Client: My target is a bacterial DUF29 domain-containing protein: MEEAEEGLEALLQSMSKQERRATQSQLIRLMKHIIKWKSQPERRSVSWAVSIANARYEILETQEYEPSITDDVIRALWERAFKQAQKEAEIEMQKKSAIQSLSWDEVFNEDYTLANNE

The starting binder is this nanobody: QVQLVESGGRLVQTGGSLRLSCAASGDTSNIEAMGWFRQAPGKEREFVAAINWRIDKTYYADSVAGRFTISRDNAKNTVALQMNSLKPEDTAIYYCAALVLLPDGEEYLYWGQGTQVTVSS

Predicted structure:
């Protein structure tokens, strides 16, 4: 009985860890595209808008089916995700990013649409 | 790999309507969006319309907004472009495109072969 309960707890911890990693990956993808969007307005595209929208959707969907991934968990991941996103964006842009931080609203609430699409 | 096959391009008169179709096959599980681009002779390829595969959102170039409607059939991995009130300016080769999220986190845009749309005056 004790060993069966320990096995279940280990499985549950492993599942939460997978969802944290998935959330971190989507947060990095989201932040990277926002950095590029703000840094290279002339290169904005529908594909970047799609990537932002879908990364937000994946984070929300993960929170719905794994409630232990709270907004506080996302905030705990924030600085590390931002530093990685900045690094990836700078590689792809081949220049240093002027963006030193992103706010919660910039990441989750701001509307990233092409001016001509409405 | 994703393969895209367009159909439905033909000659129509100004003011007419036309419906294009594009079927995706192959490894379609990671499609993020599908859409249409077009290229007129002597011009660069330009965005026309797209539909997000994950959420209920569509995107249109200003030049086609209100005249064209993009839609999908989830059961068939098919996207369609309904083109109404066609103008000679809409004459182009229309290319289907699919945005795919690869396992390494990179995004890649696959293209179809194109279908010719010609709008006569």
């Amino acid at each position: 009985m004790e060993e069966a309960e320990e096995g279940l707890e280990a499985l549950l911890q492993s599942m939460s860890k997978q969802e944290r990693r998935a959330t971190q990956s989507q947060l990095i993808r989201l932040m990277k595209h926002i950095i590029k969007w703000k840094s290279q307005p002339e290169r904005r595209s529908v594909s970047w808008a799609v990537s932002i929208a879908n990364a937000r959707y994946e984070i929300l969907e993960t929170q719905e089916y794994e409630p232990s991934i709270t907004d506080d968990v996302i905030r705990a991941l924030w600085e590390r995700a931002f530093k990685q996103a900045q690094k990836e964006a700078e590689i792809e842009m081949q220049k240093k990013s002027a963006i030193q931080s992103l706010s919660w609203d910039e990441v989750f609430n701001e509307d990233y649409t092409l001016a001509n699409n409405e | 790999q994703v393969q895209l096959v367009e159909s439905g391009g033909r000659l129509v008169q100004t003011g007419g309507s036309l419906r294009l179709s594009c079927a995706a096959s192959g490894d379609t599980s990671n499609i993020e969006a599908m859409g249409w681009f077009r290229q007129a002779p002597g011009k660069e390829r330009e965005f026309v319309a797209a539909i997000n595969w994950r959420i209920d959102k569509t995107y249109y170039a200003d030049s086609v907004a209100g005249r064209f409607t993009i839609s999908r059939d989830n059961a068939k991995n098919t996207v369609a472009l309904q083109m109404n009130s066609l103008k000679p300016e809409d004459t182009a080769i229309y290319y289907c495109a699919a945005l795919v999220l690869l396992p390494d986190g990179e995004e890649y845009l696959y293209w179809g072969q194109g279908t010719q749309v010609t709008v006569s005056s």

How does it sit on the target?

Consultant: Every structure and binding effect here is computed, not measured. Numbering is sequential along each chain, without an antibody scheme.

The nanobody covers a mostly helical surface. Its A33, F47, Y59 and L99 gather around target V46, S47 and V50. Binder E32 and N52 hydrogen-bond to target N54, while binder R54 and I55 lie against target Y57. Target R29 forms salt bridges with binder E32 and E107 and touches binder L101. E107 also hydrogen-bonds to target H33 and S51.

Client: What does the binder substitution N52W do in CDR2?

Consultant: It is predicted to impair binding severely. The asparagine hydrogen-bonds to target N54, whereas the tryptophan variant cannot be placed reliably on the target. A large ring probably does not fit this small polar site.

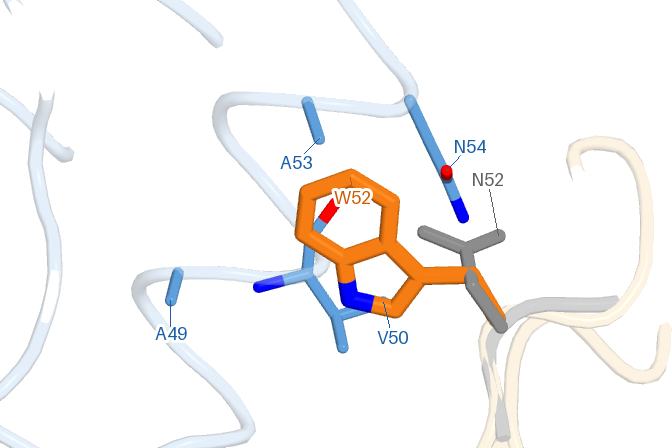
N52W laid onto the parent's pose near target A49, V50, A53 and N54, with the old side chain gray, the new one orange and target residues blue. Here and below, any dashes link polar atoms that lie close in one sampled model; the description keeps to bonds found in a majority of the models.

Client: And L99F/E106L in CDR3?

Consultant: That is a predicted gain, and the pair enters the parent sequence. F99 meets target S47 and V50 as leucine does, but offers a broader surface. E106L removes a negative charge near target E92, although the leucine finds no lasting partner. Better packing, less repulsion or both could be responsible.

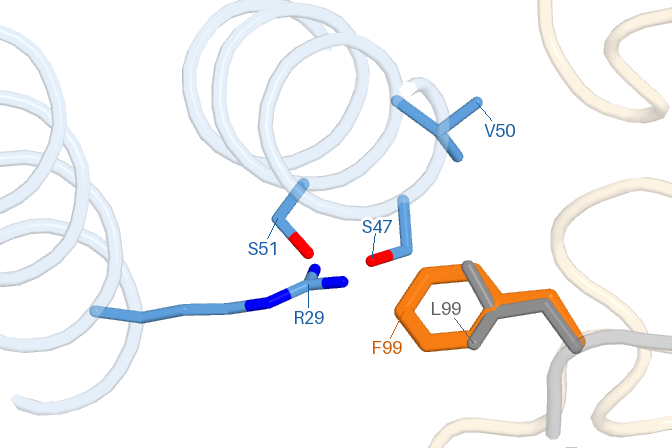
L99F with target R29, S47, V50 and S51.

Client: What about R54G in CDR2?

Consultant: The predicted effect is strongly negative. The arginine rests against target N54 and Y57, and with glycine no dependable binding arrangement emerges. Removing the side chain takes away that packing and may also loosen the loop.

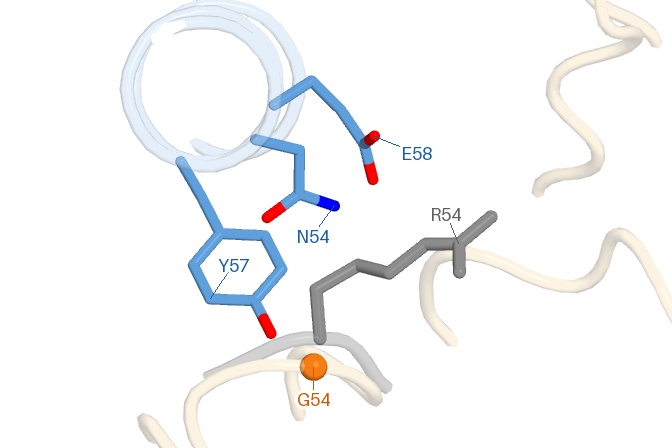
R54G laid onto the parent's pose beside target N54, Y57 and E58.

Client: How does F99W fare?

Consultant: It is predicted to improve binding and is carried forward. Where phenylalanine contacts target S47 and V50, tryptophan contacts V46 and S47 and adds a hydrogen bond to S47. A wide ring with a hydrogen-bond donor seems to suit this partly polar patch, even though binder E32 loses one hydrogen bond to target N54.

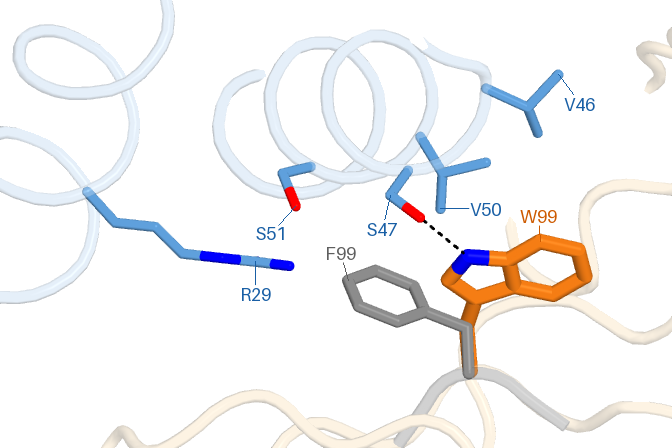
F99W among target R29, V46, S47, V50 and S51.

Client: What happens with R54I?

Consultant: The modelled interface deteriorates. Isoleucine still touches target N54 and Y57, but the backbone hydrogen bond between binder E32 and target N54 disappears. A short, branched hydrocarbon may be a poor stand-in for arginine's reach and charged tip.

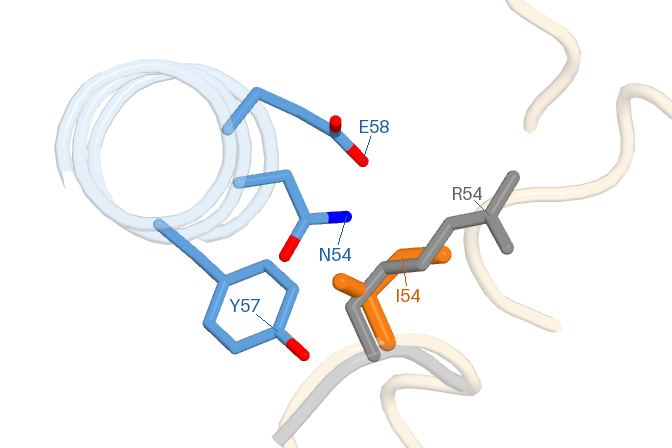
R54I with target N54, Y57 and E58.

Client: And Y108P in CDR3?

Consultant: Predicted binding is essentially unchanged, so the parent sequence keeps tyrosine. Y108 has no persistent target contact, and proline only grazes target S47, yet the nanobody shifts. Binder Y59 gains contact with target A49, binder L106 gains a backbone hydrogen bond to target S47, and binder E32 trades its backbone bond to target N54 for a side-chain one. Meanwhile, binder E107 loses its bonds to target R29 and H33. These changes may roughly cancel.

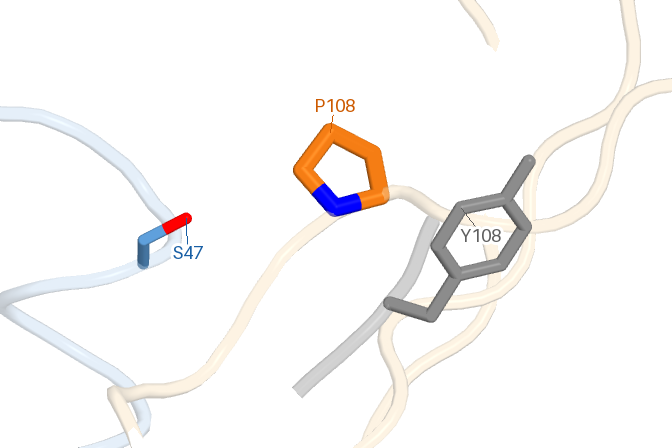
Y108P near target S47, with the parent laid onto the new pose.

Client: What does K57D do in CDR2?

Consultant: It is computed to be unfavorable. The lysine brushes target D111 and T113, while aspartate makes no stable contact. Reversing the charge near D111 plausibly turns a weak attraction into repulsion.

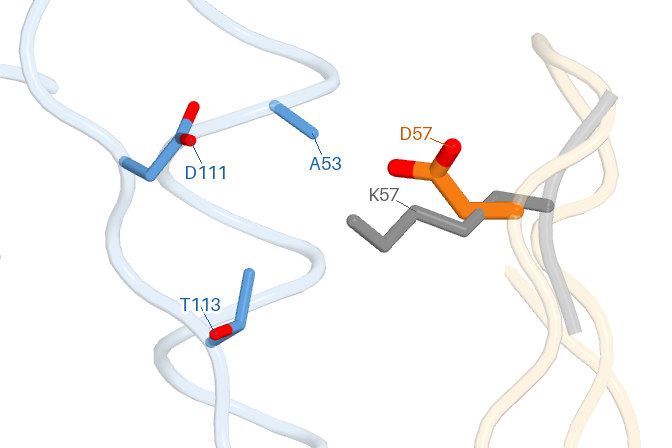
K57D with target A53, D111 and T113.

Client: What about W99L, which restores the starting residue?

Consultant: That brings a large predicted loss. Leucine contacts target S47 and V50 but lacks tryptophan's hydrogen bond to S47 and its contact with V46. Binder R54 also loses its packing against target Y57, and binder E32 exchanges packing for a hydrogen bond at target N54. Since binder L106 stays in place, this variant shows that position 99 matters in its own right.

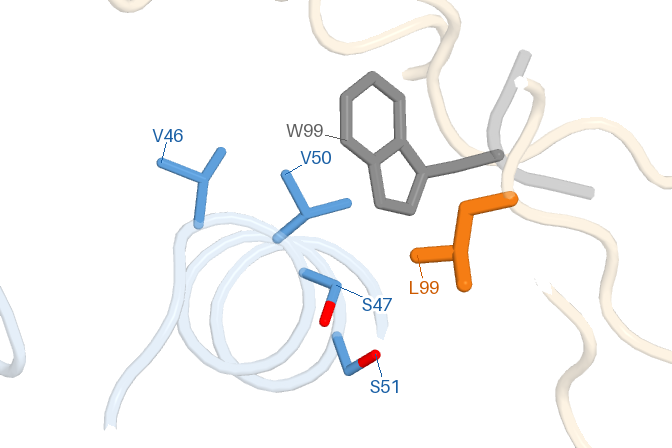
W99L beside target V46, S47, V50 and S51.

Client: How about R54K/L101V, in CDR2 and CDR3?

Consultant: The pair is predicted to impair binding. Lysine keeps the contacts with target N54 and Y57 and adds a salt bridge to target E58, and valine still meets target R29. Binder E32 regains a hydrogen bond to target N54, but binder W99 loses its own to target S47. Neither substitution can be blamed alone, and a new salt bridge evidently guarantees nothing.

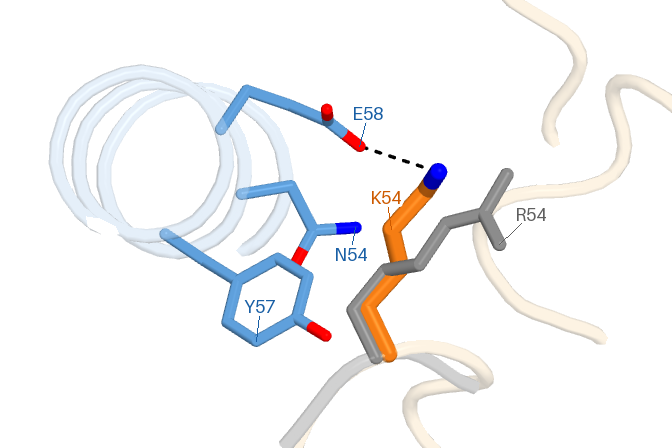
R54K with target N54, Y57 and E58.

Client: And L101I by itself?

Consultant: The modelled interface deteriorates sharply. Both isomers lie against target R29, but with isoleucine the hydrogen bond from binder W99 to target S47 is lost, as in the valine-containing variant. Isoleucine and valine both branch next to the backbone, which may disturb the shape of CDR3.

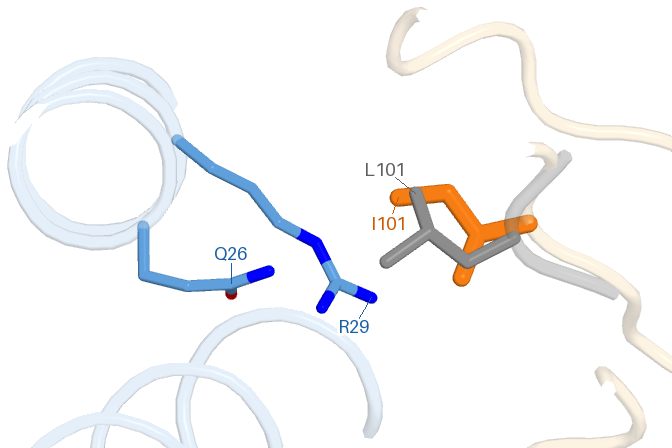
L101I beside target Q26 and R29.

Client: What comes of I55L/L101F?

Consultant: It is computed to be highly unfavorable. In CDR2, L55 retains the contact with target Y57 and adds target A53, while F101 stays against target R29. The contacts do not explain the loss or show which substitution causes it.

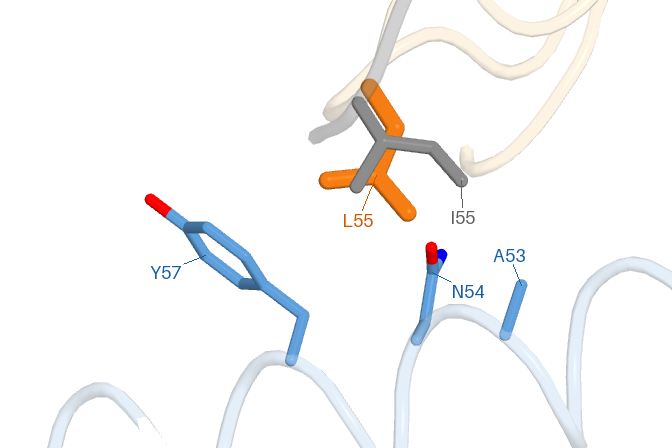
I55L with target A53, N54 and Y57.

Client: What about L101R?

Consultant: The predicted effect is about neutral, and leucine stays. Arginine still lies along target R29, despite bringing like charges together, and binder E107 loses its hydrogen bond to target H33. Its flexible stem may replace leucine's packing well enough to absorb those costs.

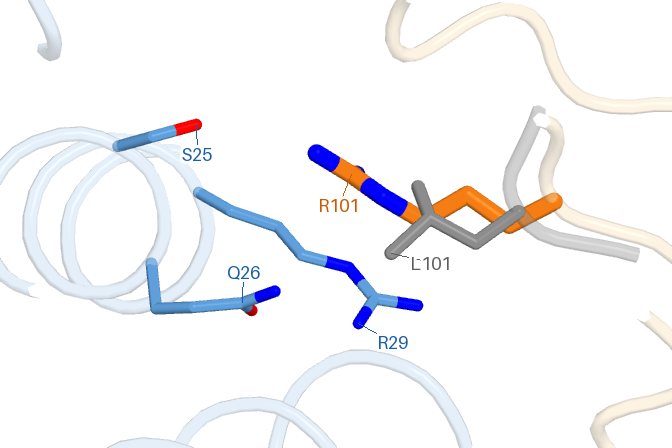
L101R near target S25, Q26 and R29.

Client: How does E32W/E107R, in CDR1 and CDR3, turn out?

Consultant: It gives a major predicted loss, with no credible placement of the nanobody. In the parent sequence, both glutamates pair with target R29, and between them they hydrogen-bond to target N54, H33 and S51. Removing both acids while adding bulk and positive charge probably dismantles this network, though their separate contributions are unknown.

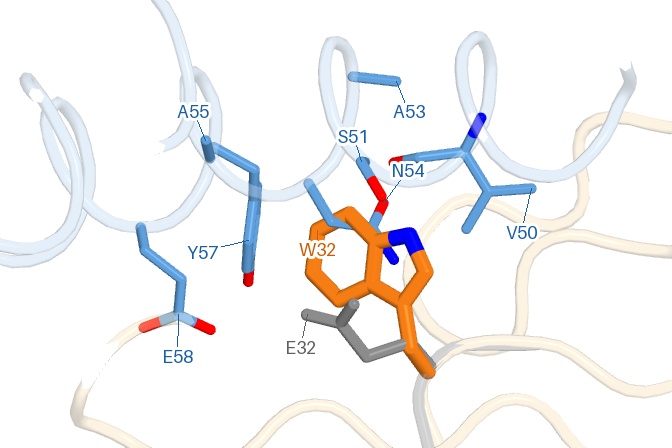
E32W laid onto the parent's pose, with target residues including S51, N54, Y57 and E58.

Client: And I55R/Y59N in CDR2?

Consultant: This variant is predicted to impair binding greatly, and its position on the target becomes uncertain. I55 normally leans on target Y57, and Y59 covers target V46 and V50. A charged residue and a small polar one are likely poor partners for those largely nonpolar surfaces.

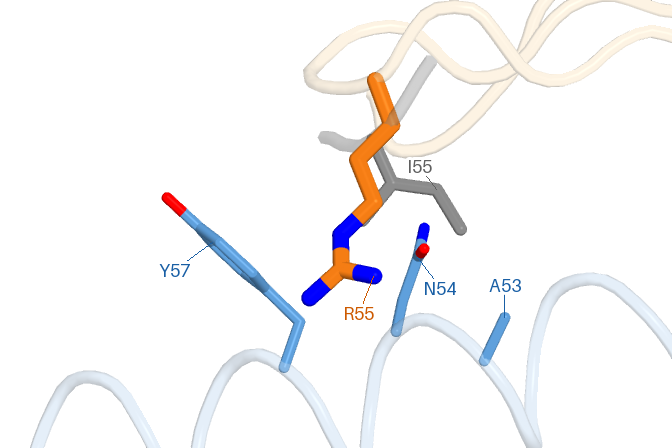
I55R laid onto the parent's pose beside target A53, N54 and Y57.

Client: What does A50M do in CDR2?

Consultant: The modelled interface improves, and M50 joins the parent sequence. Alanine scarcely reaches target V46, whereas methionine packs against it, apparently filling spare room. Binder W99 now contacts target V50, and its hydrogen bond to target S47 moves to that residue's backbone. Binder E32 also swaps packing for a hydrogen bond at target N54, so some of the benefit may be indirect.

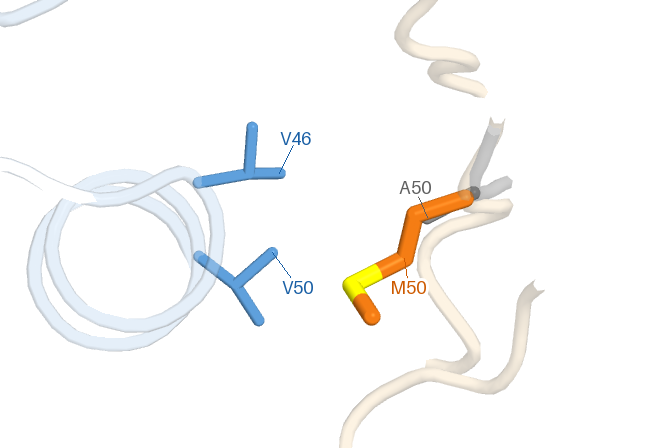
A50M with target V46 and V50.

Client: What happens with W99R?

Consultant: The predicted effect is strongly negative, and no trustworthy complex forms in the model. Here tryptophan covers target S47 and V50 and hydrogen-bonds to the S47 backbone and to target S51. Arginine can donate hydrogen bonds too, but it presumably cannot replace the broad ring, and its charge would be costly to bury.

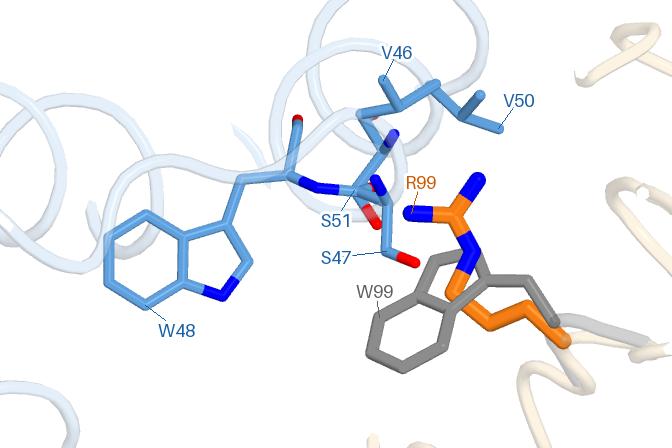
W99R laid onto the parent's pose among target V46, S47, W48, V50 and S51.

Client: And L106E/Y108P?

Consultant: Together they are computed to be very unfavorable. Neither parent residue holds a steady target contact, nor does the proline, and the glutamate only skims target S47. However, the nanobody shifts. Binder M50 gains contact with target V50, but binder E32 loses both hydrogen bonds to target N54, and binder W99 loses its bond to the target S47 backbone. Y108P alone is neutral in an earlier parent sequence, which casts suspicion on the restored acid or on the combination.

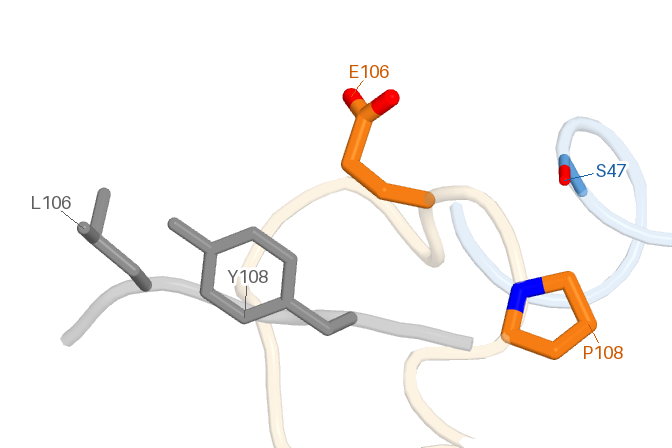
L106E/Y108P near target S47, with the parent laid onto the new pose.

Client: Which design comes out best overall?

Consultant: The one carrying A50M/L99W/E106L relative to the start. It shows a large predicted gain, and its interface is modelled with confidence. Its sequence is: QVQLVESGGRLVQTGGSLRLSCAASGDTSNIEAMGWFRQAPGKEREFVAMINWRIDKTYYADSVAGRFTISRDNAKNTVALQMNSLKPEDTAIYYCAAWVLLPDGLEYLYWGQGTQVTVSS

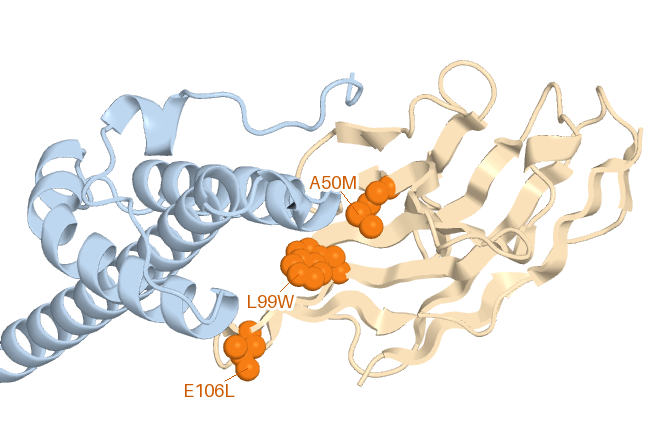
The whole final complex, with the target pale blue, the binder pale orange and the side chains of A50M/L99W/E106L as orange spheres.

Client: So what does this target want from a binder?

Consultant: The predictions favor generous nonpolar coverage of target V46, S47 and V50. That means tryptophan at binder position 99, where it both packs and hydrogen-bonds, and methionine at 50, alongside binder F47 and Y59.

Around that core, they favor keeping the binder's acids at 32 and 107 facing target R29, and its small polar N52 facing target N54. Arginine is preferred at binder position 54, with binder I55 retained against target Y57. The binder does better with lysine than aspartate at 57, and probably with an uncharged residue at 106. Leucine suits position 101, where arginine is also tolerated.

They argue against bulk at binder position 52, glycine or isoleucine at 54, leucine or arginine at 99, and branching next to the backbone at 101. Even a conservative substitution that keeps its own contact can cost a neighbor its hydrogen bond.